The target is a bacterial 4a-hydroxytetrahydrobiopterin dehydratase: MSWIEKDGALEREFKFRDFSEAWAFMSRVALLAEAQDHHPEWSNVYNCVSIRLTTHDAGGLTDKDRKLAEAIDAL

The starting binder was a 126-residue nanobody: QVQLVESGGGLVQPGGSLRLSCVASGFDTFTFSLASMGWFRQAPGKEREGLSRIDGQDPSITSYSDSVKGRFTISRDNAKNTVYLQMNSLKPEDTAVYYCARIRGMYLSPDGDPLWGQGTQVTVSS

Predicted starting complex, target first:
């Protein structure tokens, strides 16, 4: 759906048909994260990917989090 | 705000050709290069049908539905944030609204939360 702002972070869950689709998505997110030098906290269980974006050294949300969230939404 | 805008539709005679374009706005070029894109169509009273998919990271990875294979070609120009559908040997049964989509999955399916364009009408008629 969309990102939820919670406890100084943006959180979103993505669900796919199977693990292969989830992994492909995660692989593309990893490329975005590296290109932006901003990396998510995330987990994967089978076809579900949970992503949490926050800026640790700022203690909350910054434009880096929003920029990465926007790019992930475009995948 | 991300958007997909199709163009190139119109009226064409059977056997003719059209080239559809889809411009993705609100994407930076790198993000667009990673996004998988597809073309779908919907005729009146029918479900939206997947036609073709092109992979984000490797544009040589393409797939086609049996109904258009050999007649339609998907391609992309990542520098222009644009996806194309070259439609050859058009038939009256190709008449539909054609939609560009960003696809999250690896399958040519309307499931999986696609981002849809607004559509462009293609009419194949004498």
């Amino acid at each position: 759906m969309s990102w939820i702002e919670k406890d100084g972070a943006l959180e979103r869950e993505f669900k796919f048909r199977d693990f292969s689709e989830a992994w492909a998505f995660m692989s593309r997110v990893a490329l975005l994260a590296e290109a932006q030098d901003h990396h998510p906290e995330w987990s994967n269980v089978y076809n579900c990917v949970s992503i949490r974006l926050t800026t640790h050294d700022a203690g909350g949300l910054t434009d880096k989090d929003r920029k990465l969230a926007e790019a992930i939404d475009a995948l | 705000q991300v958007q997909l805008v199709e163009s190139g539709g119109g009226l064409v005679q059977p056997g003719g050709s059209l080239r559809l374009s889809c411009v993705a706005s609100g994407f930076d070029t790198f993000t667009f290069s990673l996004a998988s894109m597809g073309w779908f169509r919907q005729a009146p009273g029918k479900e939206r049908e997947g036609l073709s998919r092109i992979d984000g990271q490797d544009p040589s990875i393409t797939s086609y539905s049996d109904s258009v294979k050999g007649r339609f070609t998907i391609s992309r120009d990542n520098a222009k944030n644009t996806v194309y559908l070259q439609m050859n040997s058009l038939k009256p049964e190709d008449t539909a609204v054609y939609y560009c989509a960003r696809i999250r999955g690896m399958y040519l399916s309307p499931d999986g939360d696609p981002l849809w364009g607004q559509g462009t009408q293609v009419t194949v008629s004498s």

Numbering is sequential along each chain, not by an antibody scheme. The site on the target included a hydrophobic helical patch (Leu31, Leu32, Ala35), the C-terminal stretch from Ala71 to Leu75, and the charged residues Arg12, Arg17, Glu21 and Arg28. All structures and outcomes here were computed, and none was measured in an assay.

## Round 1: F27Y/L34E

Predicted binding after F27Y/L34E was greatly reduced from the start, and no reliable pose emerged. In CDR1, Phe27 had rested on target Ala74, while Leu34 lay against target Leu31 and Leu32. A carboxylate beside those leucines was probably costly, although the two changes were not separated.

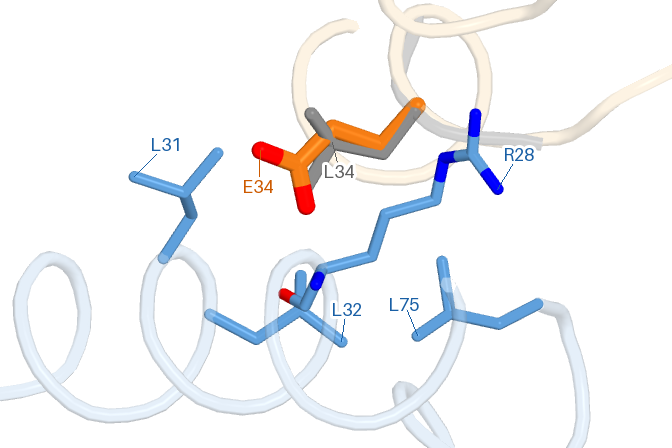
L34E laid onto the earlier pose, with the old side chain gray, the new one orange, and target Arg28, Leu31, Leu32 and Leu75 blue. Only one of the repeated predictions is pictured each time, with dashes for its possible hydrogen bonds; only those that persist from model to model count as bonds in the text.

## Round 2: R104L

For R104L, the computed call was far worse, with the binder's placement uncertain. Arg104 in CDR3 had hydrogen-bonded to the backbone of target Asp73 and Leu75. Leucine's side chain cannot donate such bonds, which apparently outweighed any relief from removing a positive charge near target Arg12.

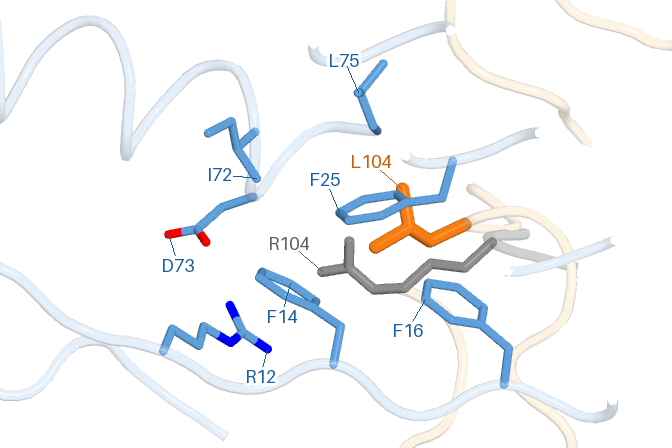
R104L laid onto the earlier pose, near target Arg12, Phe14, Phe16, Phe25, Asp73 and Leu75.

## Round 3: R104L/Y107D

The model's output for R104L/Y107D was severely impaired binding, without a dependable pose. Tyr107 in CDR3 had contacted target Arg17 and Glu21 and hydrogen-bonded to Asp18. Aspartate there did not rescue R104L, but its own effect could not be judged.

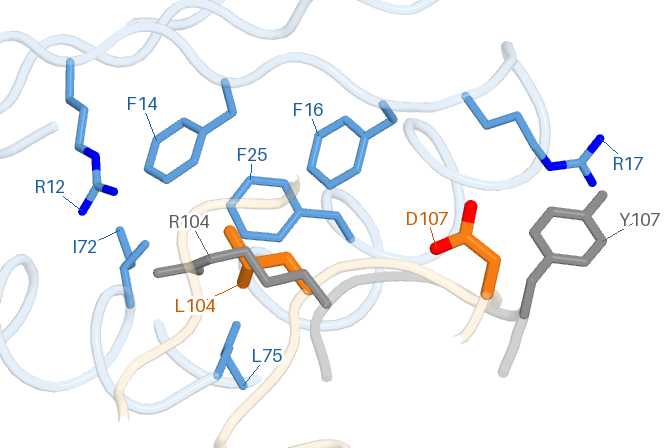
R104L/Y107D with target Arg12, Phe14, Phe16, Arg17, Phe25 and Leu75.

## Round 4: D55Y

D55Y amounted to a large downgrade in predicted binding. Asp55 in CDR2 had formed a salt bridge with target Arg28, which also lay close to binder Arg53. The variant could not be placed confidently, but a bulky neutral ring plausibly left those two positive charges uncompensated.

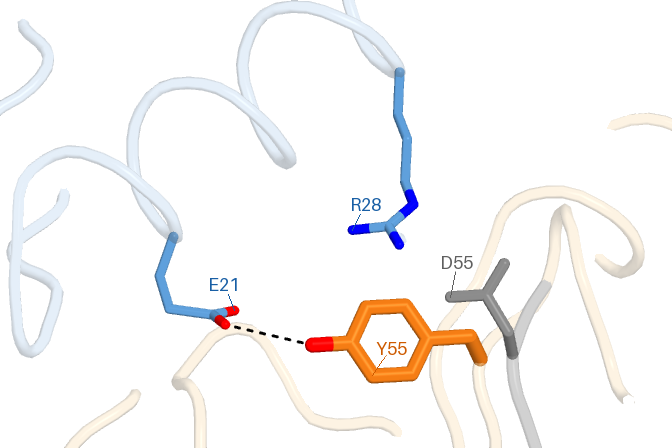
D55Y with target Glu21 and Arg28.

## Round 5: F30D/L34V

Modelled binding fell steeply after F30D/L34V, leaving no trustworthy pose. Phe30 in CDR1 had covered target Leu31, Leu32 and Ala35, sharing the leucines with binder Leu34. Adding a charge and shortening its neighbor probably spoiled this hydrophobic cover, in unknown proportions.

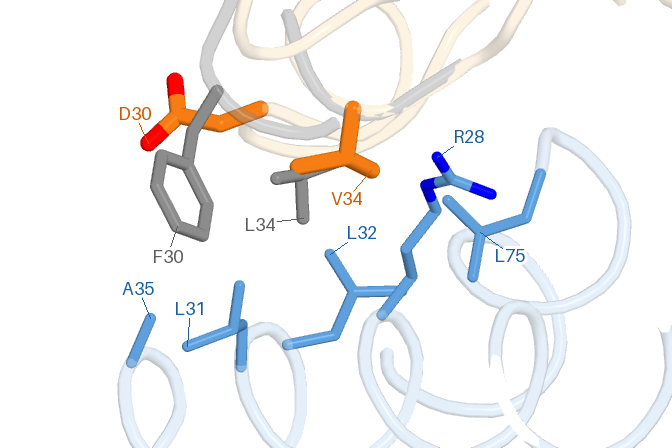
F30D/L34V laid onto the earlier pose, against target Arg28, Leu31, Leu32, Ala35 and Leu75.

## Round 6: A35F

The prediction for A35F came out far worse. The binder's Ala35, in CDR1, had only grazed target Ala74 and Leu75. There may have been no room for a phenyl ring, though no reliable pose was available to confirm a clash.

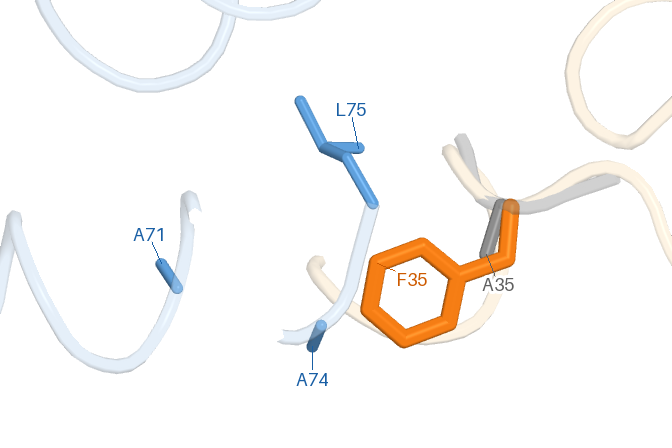
A35F laid onto the earlier pose, beside target Ala71, Ala74 and Leu75.

## Round 7: M106F

For M106F, the model returned improved binding, making this the best design so far. Met106 in CDR3 had lain against target Ser20 and Glu21, with a backbone hydrogen bond to Glu21. Phenylalanine kept these contacts and also reached target Ala24, suggesting that it covered the helix more fully.

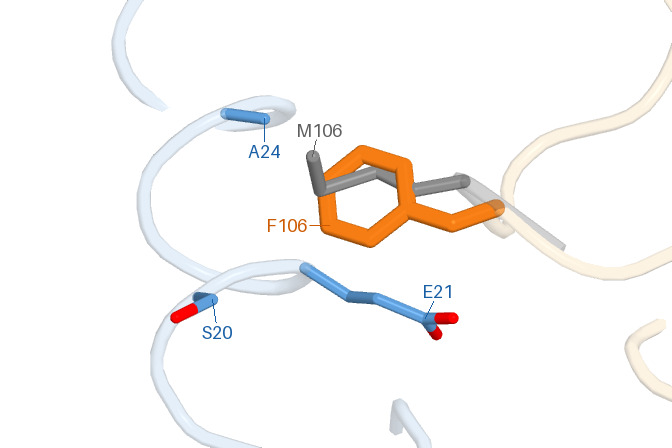
M106F with target Ser20, Glu21 and Ala24.

## Round 8: F106L

F106L was roughly neutral for predicted binding, so Phe106 stayed. Leucine made the same contacts with target Ser20, Glu21 and Ala24, and binder Tyr107 regained a hydrogen bond to target Asp18. Hydrophobic coverage therefore seemed to matter more here than aromaticity.

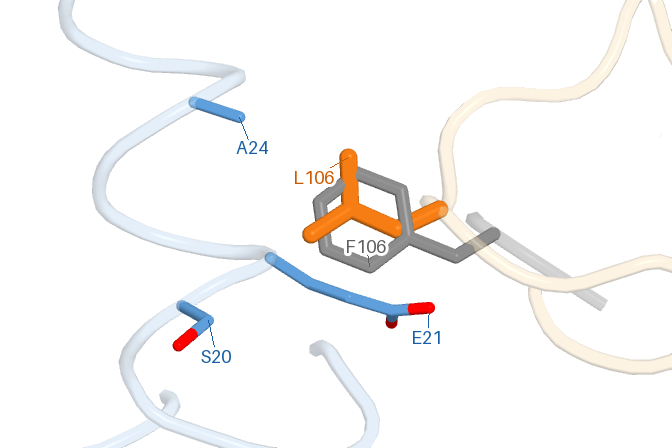
F106L with target Ser20, Glu21 and Ala24.

## Round 9: F30M/L34H

Expected binding after F30M/L34H was far below that of the best design so far, and the pose was unresolved. Both original residues had contacted target Leu31 and Leu32, with binder Leu34 also reaching target Leu75. Flexible methionine, more polar histidine or both may have suited this nonpolar surface poorly.

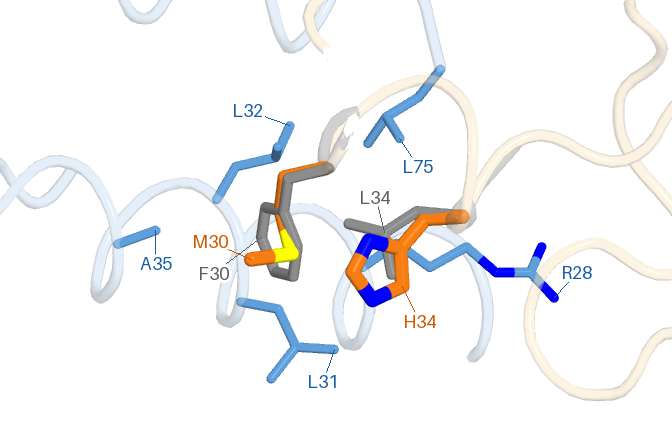
F30M/L34H laid onto the earlier pose, against target Arg28, Leu31, Leu32, Ala35 and Leu75.

## Round 10: D113Q

The computed verdict on D113Q was far worse, with no convincing placement. Asp113 in CDR3 had formed a salt bridge with target Arg12. Glutamine is polar but longer and uncharged, so the result suggested that the charge pairing mattered.

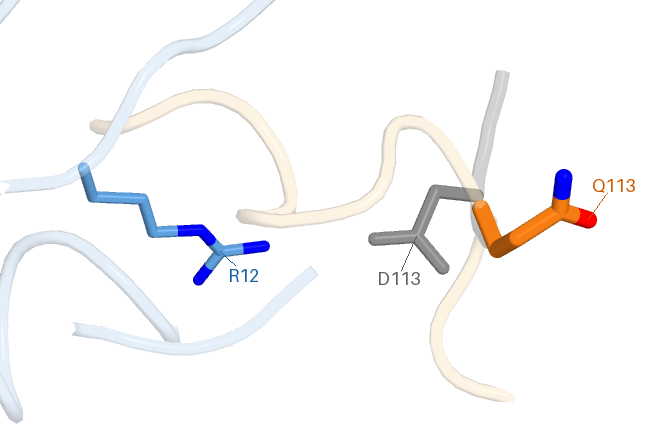
D113Q laid onto the earlier pose, beside target Arg12.

## Round 11: S36G/Y107K

The model gave S36G/Y107K much weaker binding and no settled pose. Ser36 in CDR1 had only brushed target Arg28, while binder Tyr107 leaned on target Arg17. Lysine could have repelled that arginine, and glycine could have loosened the backbone, but neither was tested alone.

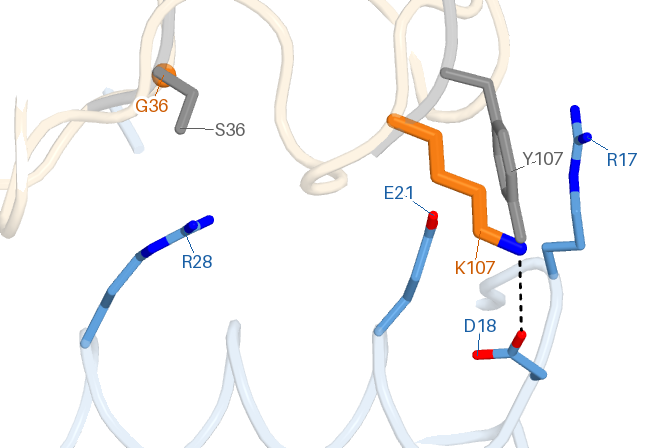
S36G/Y107K with target Arg17, Asp18, Glu21 and Arg28.

## Round 12: S109E

S109E was an upgrade to predicted binding and joined M106F in the best design so far. Ser109 in CDR3 had hydrogen-bonded to target Arg17, and glutamate turned this into a salt bridge, the likely source of the gain. Elsewhere, binder Arg102 gained contact with target Ala74, while binder Asp111 came near the like-charged target Glu21.

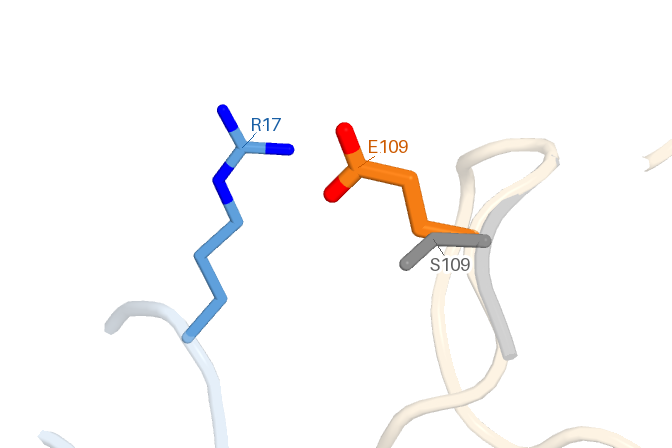
S109E with target Arg17.

## Round 13: F30V/F106N

Computed binding dropped sharply after F30V/F106N. Binder Val30 lost target Leu31 and only skimmed Leu32 and Ala35. Binder Asn106 kept the backbone hydrogen bond to target Glu21 but lost the packing along that helix. Either loss could have contributed, and a restored backbone hydrogen bond from binder Leu34 to target Arg28 did not compensate.

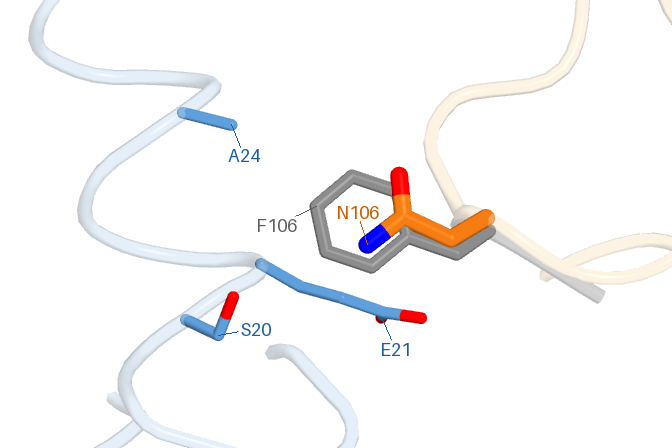
F106N with target Ser20, Glu21 and Ala24.

## Round 14: F27I/G112D

For F27I/G112D, the predicted call was better, and both changes were carried forward. Binder Ile27 sat on target Ala74, as phenylalanine had. In CDR3, Gly112 had made no consistent contact, and aspartate only just reached target Lys15. Binder Thr31 lost its contact with target Ala74, binder Ala35 its contact with target Leu75, and binder Arg102 its hydrogen bond to the Ala74 backbone. Attraction to Lys15 may have helped, but the contacts did not clearly explain the gain or assign it to either change.

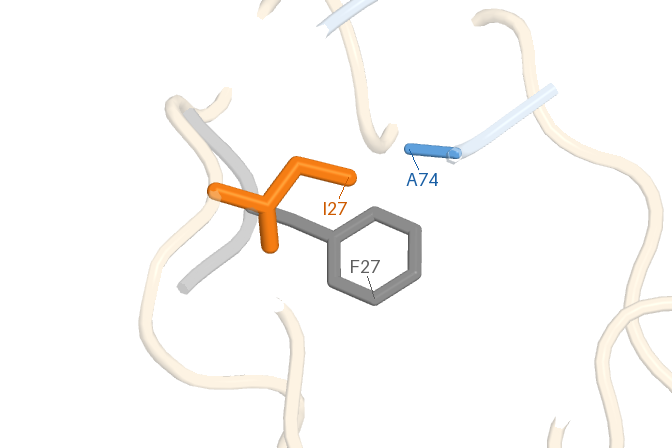
F27I with target Ala74.

## Round 15: F30S

The model's output for F30S was heavily impaired binding. Where the binder's ring had spanned target Leu31, Leu32 and Ala35, small, polar serine made no lasting contact. Binder Leu34 also lost target Leu75, and binder Gln57 its hydrogen bond to target Arg28, although binder Tyr107 regained target Asp18 and Glu21. This single change isolated the importance of Phe30, probably as a hydrophobic anchor.

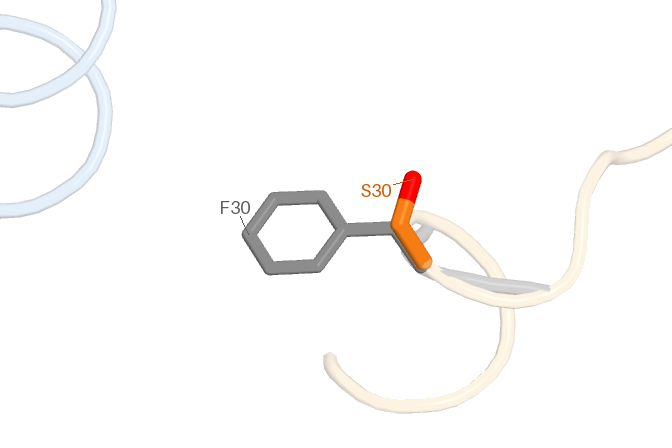
F30S, with the old binder laid onto the new pose and no target residue close enough to be drawn.

## Round 16: L34F

L34F counted as a downgrade in modelled binding. Binder Phe34 kept target Leu31 and Leu32 but exchanged Leu75 for Arg28, and binder Phe30 lost target Leu31. The larger ring may have crowded its neighbor, a cost not offset by a new hydrogen bond from binder Arg104 to the backbone of target Ile72.

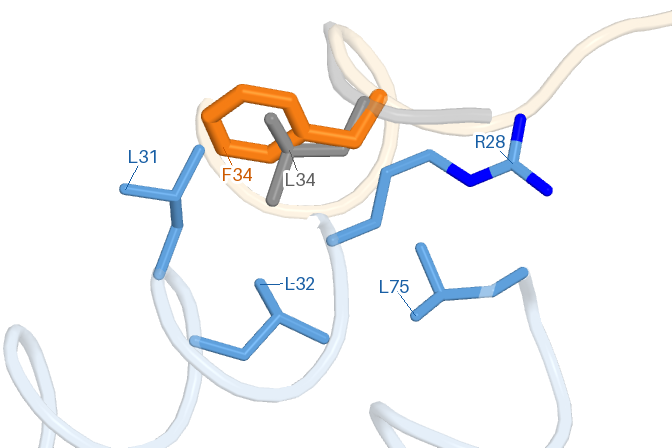
L34F with target Arg28, Leu31, Leu32 and Leu75.

## Round 17: R104I

Predicted binding after R104I was greatly reduced, with no credible pose. In the best design so far, Arg104 lay against target Phe14, Phe16, Phe25 and Leu75 while hydrogen-bonding to the Asp73 and Leu75 backbone. Like leucine earlier, isoleucine offered hydrophobic surface without the reach or donors this pocket seemed to need.

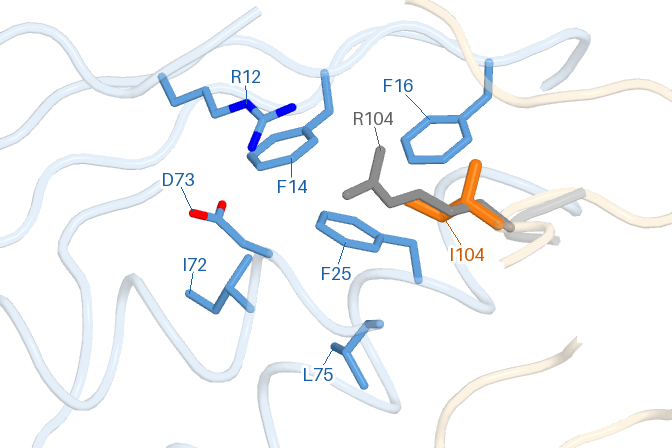
R104I with target Arg12, Phe14, Phe16, Phe25, Asp73 and Leu75.

## Round 18: D113W

The computed call on D113W was far worse. The binder's salt bridge to target Arg12 gave way to a glancing contact from tryptophan. Since two very different uncharged replacements had both fared badly, loss of the negative charge was the simplest explanation.

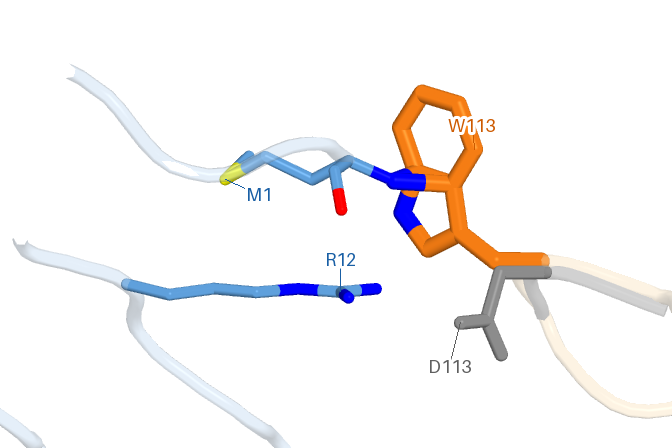
D113W with target Met1 and Arg12.

## The resulting design and the target's preferences

The best design overall came from round 14 and carried F27I/M106F/S109E/G112D: QVQLVESGGGLVQPGGSLRLSCVASGIDTFTFSLASMGWFRQAPGKEREGLSRIDGQDPSITSYSDSVKGRFTISRDNAKNTVYLQMNSLKPEDTAVYYCARIRGFYLEPDDDPLWGQGTQVTVSS

It ranked far above the start, and its interface was predicted with moderate confidence.

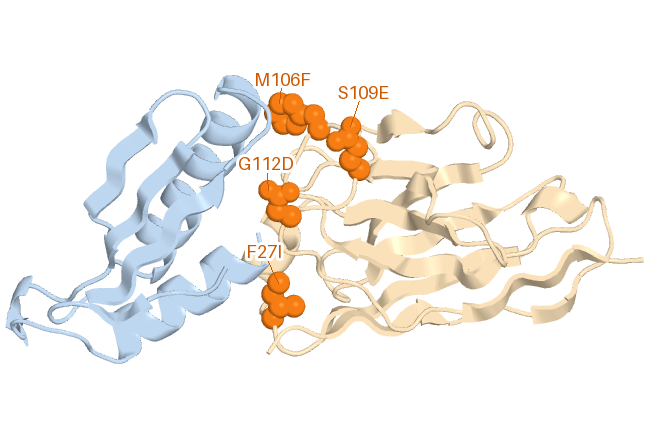
The whole final complex, with the target pale blue, the binder pale orange and side chains that differ from the start as orange spheres.

The predictions favored well-fitted hydrophobic side chains on the target's helices. Binder Phe30 and Leu34 covered the patch around target Leu31 and Leu32, and every variant that altered either ranked lower. At binder position 106, phenylalanine and leucine served about equally against target Ser20, Glu21 and Ala24. Binder Ile27 and Asp112 were supported only as a pair.

They also favored an acidic partner for each of the site's arginines: binder Asp55 for target Arg28, Glu109 for Arg17 and Asp113 for Arg12. At binder position 104 they preferred arginine, which could lie along the target's phenylalanines and hydrogen-bond to its C-terminal backbone, despite a nearby like charge.

On this computed evidence, the changes to avoid in the binder are neutral replacements for Asp55 or Asp113, aliphatic replacements for Arg104, a small or polar residue at position 30, and added aromatic bulk at positions 34 or 35.